Side-chain substitutions in a minibinder against an Allochromatium zinc ribbon protein

The starting design was a lysine-rich helical minibinder of 76 residues, for which no reliable placement on the target was predicted. Its target was a zinc ribbon domain-containing protein from Allochromatium. All structures and all effects of sequence changes were inferred by computation, not measured.

Target sequence: MERCPNCRARLGEEANCRRCGLDLSRLIETEQAAERLLIAGVGHLLADEREAARQSLLRSRALHDTDLVGSLLDFLKYSEKHFNHG

Starting binder: QNIKKVFKKIAKAIMKFFKKHSKSKKSKKIFQKKFKPKYKPLKKRAEKAPNDPKEEKELLKDFKEFLKIFLKILKQ

Computed backbone of the complex, before any changes:
Amino acid sequence: MERCPNCRARLGEEANCRRCGLDLSRLIETEQAAERLLIAGVGHLLADEREAARQSLLRSRALHDTDLVGSLLDFLKYSEKHFNHG
Amino acid sequence: QNIKKVFKKIAKAIMKFFKKHSKSKKSKKIFQKKFKPKYKPLKKRAEKAPNDPKEEKELLKDFKEFLKIFLKILKQ
């Protein structure tokens, strides 16, 4: 997160916007939780635990929808169809 | 349906993610030295892969090694 969602001021490393005082802690925590779920989902993919990977990635996307998490979910859908028979 | 499309989409999303979310100097270094050099050969191999299920399984194996490097960076 590079700019305050309330006032568009550039953000430092602090949990509050220096311009408007908005408390960013919940947004930061939510993004960090989504990242932990993304990491868990990739770990599950590497262990061939497809359903666990799907669950972790879906929860990650629900918290913070990114192109990356969406692409990983697309990969699961594609690979399930094309690789489960071999 | 094409494994090439799937790899390209994910690789592009990972590259975009690291451009926006560099967390440390160490993560940038791993990205430049280990991840980025592996991306180009993997992409090139994926573009050459025939639509043969056996070849696609081998390419998937290489892609999993690529994801291991990605995961290592994420855990930094």

Each mutant was built on, and compared with, the best design so far, called the template. Substitutions always refer to the binder.

1. What N2->Y did to predicted binding was essentially nothing. Neither the asparagine nor the larger tyrosine at this loop position gave the binder a definite placement, so there were no contacts to compare. The starting design remained the template.

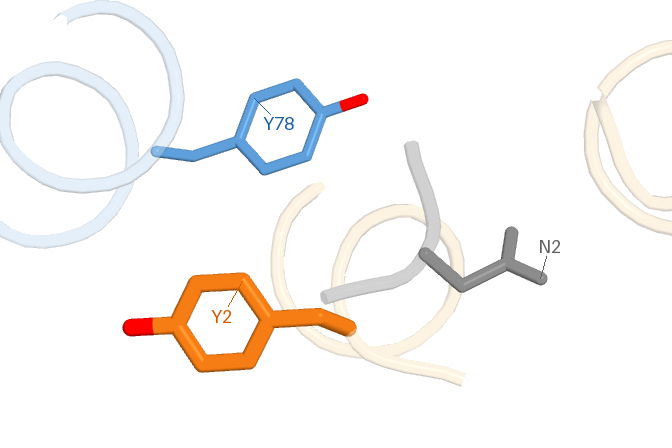
N2->Y and target Y78, with the old side chain in gray, the new in orange and the target residue in blue. Throughout, dashed lines are the polar contacts of just the one model drawn; a bond that most other predictions lack is treated as absent in the text.

2. Binding was modelled for E56->K, which neither helped nor hurt it. Reversing this charge in helix 3 left the binder's position just as uncertain, and the glutamate was retained.

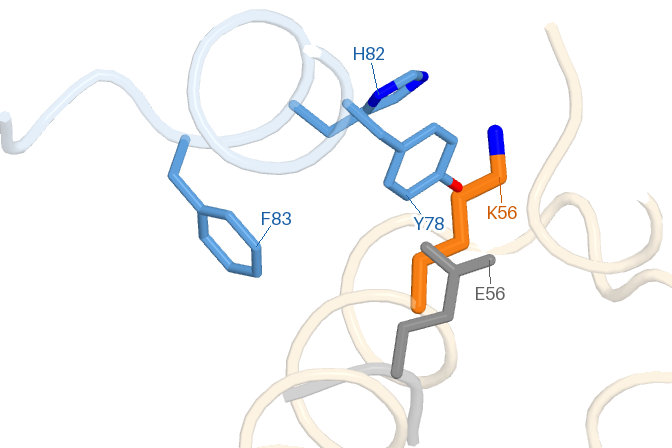
E56->K with target Y78, H82 and F83.

3. The pair F7->V and H21->K greatly improved predicted binding. The binder now had a definite position, with both new residues of helix 1 on the target: V7 packed against target F75, and K21 formed a salt bridge with target E35. The smaller valine may have let the helix approach the aromatic ring, while lysine carries a positive charge more reliably than histidine. Neither substitution was made alone, and both entered the template.

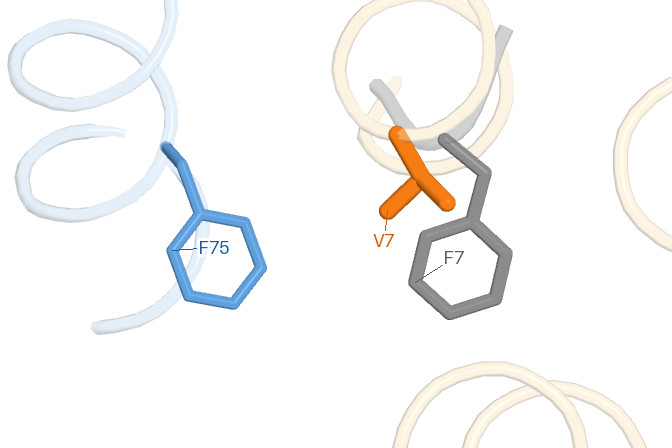
F7->V with target F75.

4. For the binder carrying I10->V, predicted association was favored over that of the template. In helix 1, the isoleucine had touched target S71, L72 and F75, whereas valine, one carbon smaller, kept only the first two. Binder K9 gained a salt bridge with target D74, and binder I3 lost contact with target Y78. Less bulk beside F75 may have let the helix settle more comfortably. This mutant became the template.

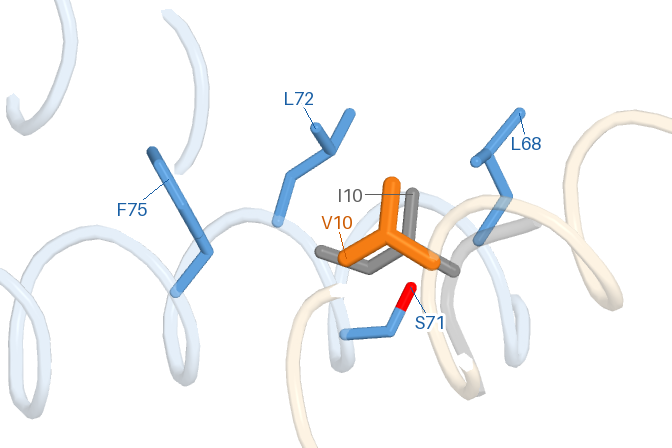
I10->V with target L68, S71, L72 and F75.

5. K68->F was predicted to leave the binder about equally potent. Both side chains reached from helix 3 to target L46, and binder F70 gained a contact with target L68. The hydrocarbon stem of lysine apparently served this leucine as well as a ring did. The template was unchanged.

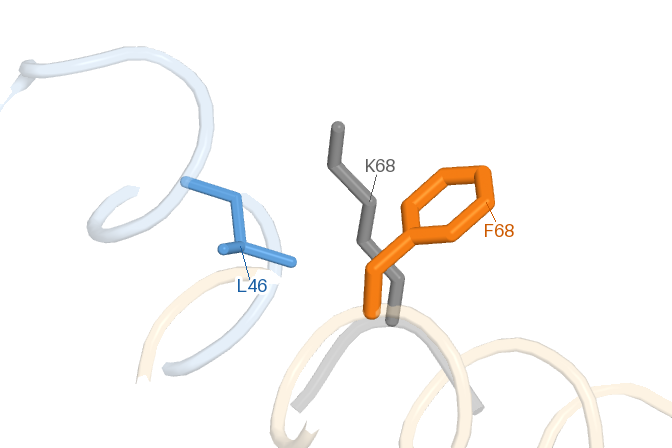
K68->F with target L46.

6. What K68->Y produced in the model was practically unaltered binding. Tyrosine, like the lysine, lay against target L46, and binder I3 regained its contact with target Y78. A second aromatic residue thus offered no clear advantage here, and lysine stayed.

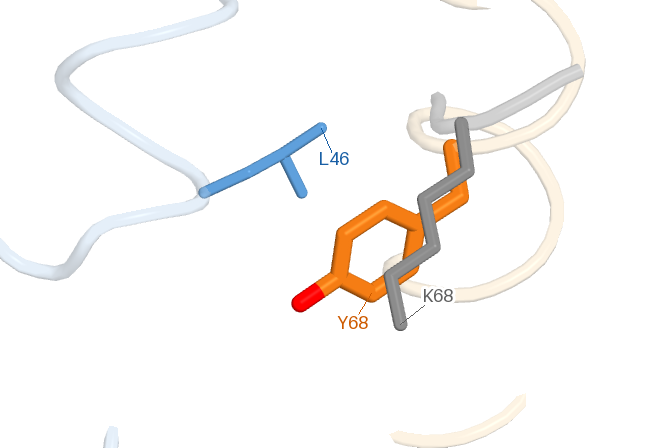
K68->Y with target L46.

7. The joint effect of K21->L, K68->M and L74->I on predicted binding was to reduce it sharply. In helix 3, M68 and I74 preserved the contacts with target L46 and I39, respectively. In helix 1, A13 gained a contact with target D67, but L21 only grazed target E35, where lysine had formed a salt bridge. Loss of that charge pair was a plausible cause, although it was not isolated. The mutant was discarded.

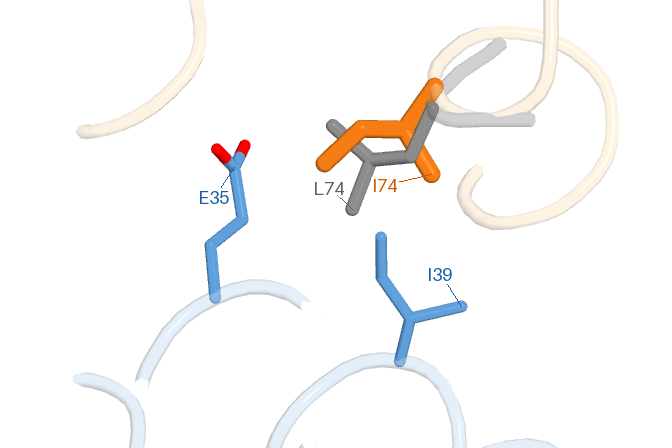
L74->I with target E35 and I39.

8. Binding was computed for I3->N with L67->F, which hurt it severely. In the template, I3 of helix 1 had rested on target F75, S79 and H82, and L67 of helix 3 on target V42 and L46. The mutant could no longer be placed reliably. A polar amide may have spoiled the first patch, or a bulky ring crowded the second. Neither was kept.

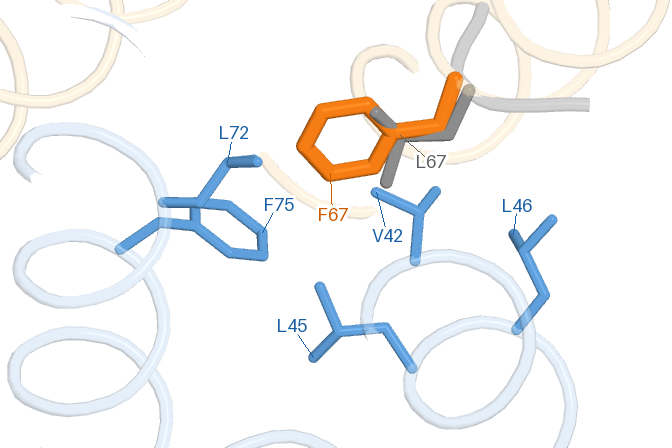
L67->F with target V42, L45, L46, L72 and F75.

9. Next came L67->I, which worsened predicted binding. Isoleucine still touched target L46 but lost the leucine's contact with target V42, while binder F70 picked up target L68. Since the two residues are isomers, shape was the likely difficulty: isoleucine branches nearer the backbone and is somewhat less suited to a helix. The template kept its leucine.

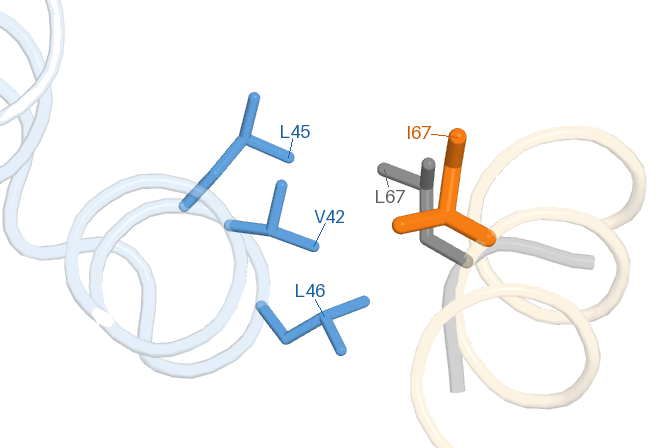
L67->I with target V42, L45 and L46.

10. With A13->D, F17->Y and L67->Q, modelled association was more favorable than for the template. In helix 1, both A13 and F17 had touched only target L68, and their replacements kept that contact. D13 added a hydrogen bond to target S71 and lay against target D67, despite their like charges. Y17 hydrogen-bonded to target E35 and packed against both it and target L38. In helix 3, Q67 held target L46 but not V42.

Elsewhere, binder K21 added packing with target E35, and binder F70 with target L68, while binder K9 lost its packing with target S71 and its salt bridge to target D74. The new hydrogen bonds may have outweighed the losses and the repulsion, but no single substitution could be credited. All three entered the template.

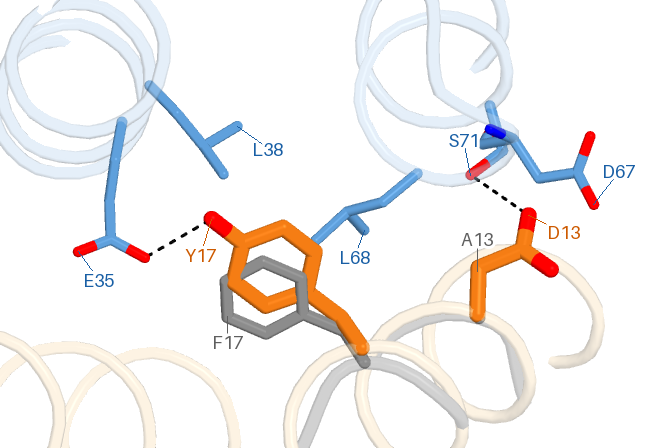
A13->D and F17->Y with target E35, L38, D67, L68 and S71.

11. F31->Y gave a binder expected to be about as potent as the template. This position in helix 2 made no consistent contact with the target before or after, so the added hydroxyl presumably had no partner there. It was not carried forward.

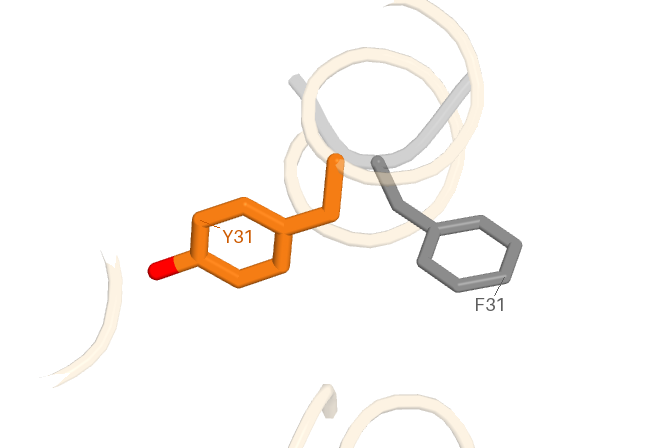
F31->Y, with no target residue near enough to be shown.

12. What Q32->R, Q67->L and L71->I produced together was little change in predicted binding. Position 32, in helix 2, remained outside the interface. In helix 3, I71 touched target I39 and V42 as leucine had, and L67 recovered target V42 alongside L46. That recovery brought no net gain, suggesting that reaching V42 from position 67 was not decisive, unless the other substitutions masked a benefit. The template stood.

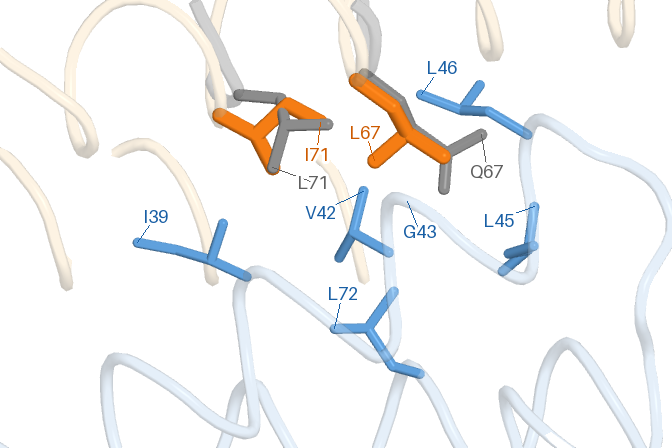
L71->I and Q67->L with target I39, V42, G43, L45, L46 and L72.

13. What V10->I, K64->W and F70->Y did to computed binding was to weaken it greatly. The binder shifted on the target. I10 again reached target F75, W64 in helix 3 exchanged the lysine's contact with target L46 for L45 and F75, and Y70 lost the phenylalanine's hold on target L68. Binder I3 and V7 both left target F75, and I3 also left target S79.

New hydrogen bonds, from binder K9 to target S71 and binder E56 to target Y78, did not compensate, nor did packing of binder D13 against target S71. Added bulk around F75 may have displaced helix 1, though the three effects could not be separated. None was retained.

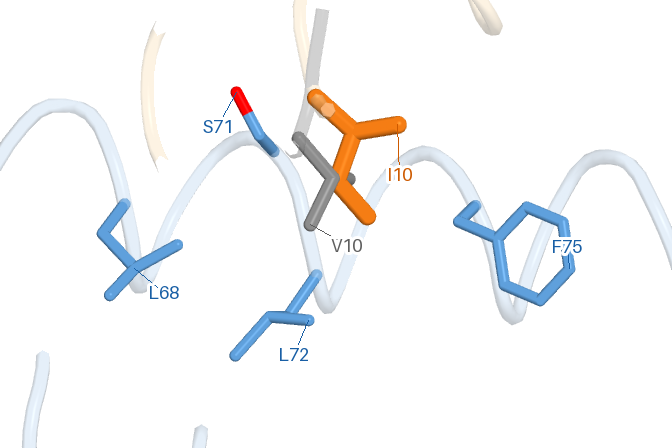
V10->I with target L68, S71, L72 and F75.

14. Binding was modelled for K9->R with E56->K, which made no appreciable difference. In helix 1, K9 had only brushed target D67 and S71, whereas arginine packed against target S71 and D74 and formed a salt bridge with the latter. In helix 3, K56 gave up the glutamate's hydrogen bond to target H82. The two effects either cancelled or were both small, and the template was kept.

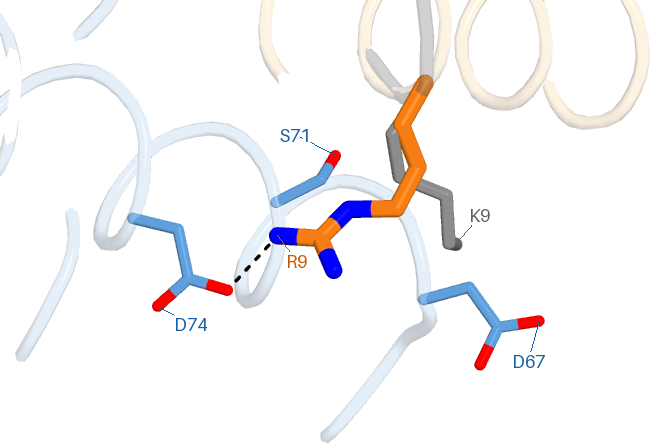
K9->R with target D67, S71 and D74.

15. Taken alone, K9->R left predicted binding much as it was. Arginine again touched target S71 and paired with target D74, this time with binder E56 intact. This argued against cancellation in the preceding mutant. Salt bridges at an interface edge often add little, because charged groups must give up water to pair. The arginine was not adopted.

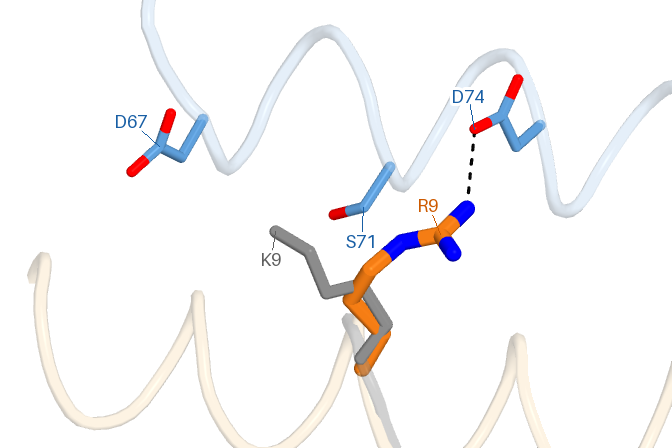
The single substitution K9->R with target D67, S71 and D74.

16. For the binder carrying V7->Y, predicted association was strongly disfavored relative to the template. Tyrosine still touched target F75, but binder I3 lost target F75 and S79, and binder K21 lost its packing against target E35. The large ring probably pushed helix 1 out of position, consistent with the uncertain placement of the early designs bearing F7. Valine was retained.

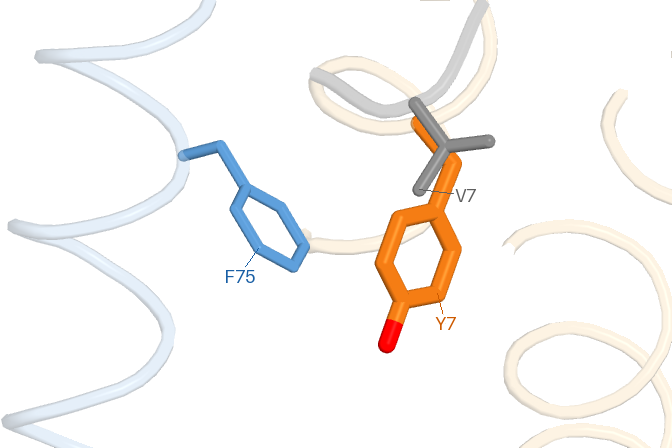
V7->Y with target F75.

The best design was therefore mutant 10, which carried F7->V, I10->V, A13->D, F17->Y, H21->K and L67->Q. It had a confidently modelled interface and was predicted to bind far better than the starting design.

Final binder: QNIKKVVKKVAKDIMKYFKKKSKSKKSKKIFQKKFKPKYKPLKKRAEKAPNDPKEEKELLKDFKEFQKIFLKILKQ

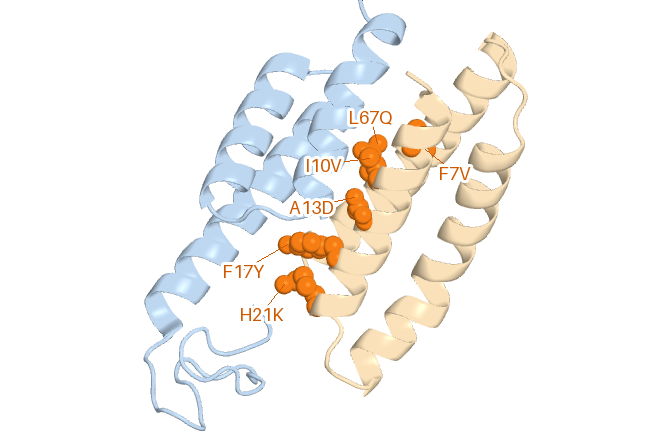
The final complex, with the target in pale blue, the binder in pale orange and the side chains that differ from the start as orange spheres.

The predictions favored a binder that laid helices 1 and 3 across a largely hydrophobic, helical face of the target. Binder I3, V6, V7, L60 and F63 surrounded target F75. Binder I14 and F70 covered target L68, and binder L71 and L74 met target I39. Small nonpolar side chains were preferred at binder positions 7 and 10. Polar groups were favored further along helix 1, although only as parts of combined changes: D13 toward target S71, and Y17 and K21 toward target E35. Binder K16 also paired with target D67, and position 68 accepted lysine or an aromatic ring against target L46.

The predictions disfavored an aromatic ring at binder position 7 and isoleucine at 10 or 67. With less certainty, because these came in combinations, they also argued against a polar residue at 3, loss of the charge at 21, large rings at 64 or 67, and tyrosine at 70.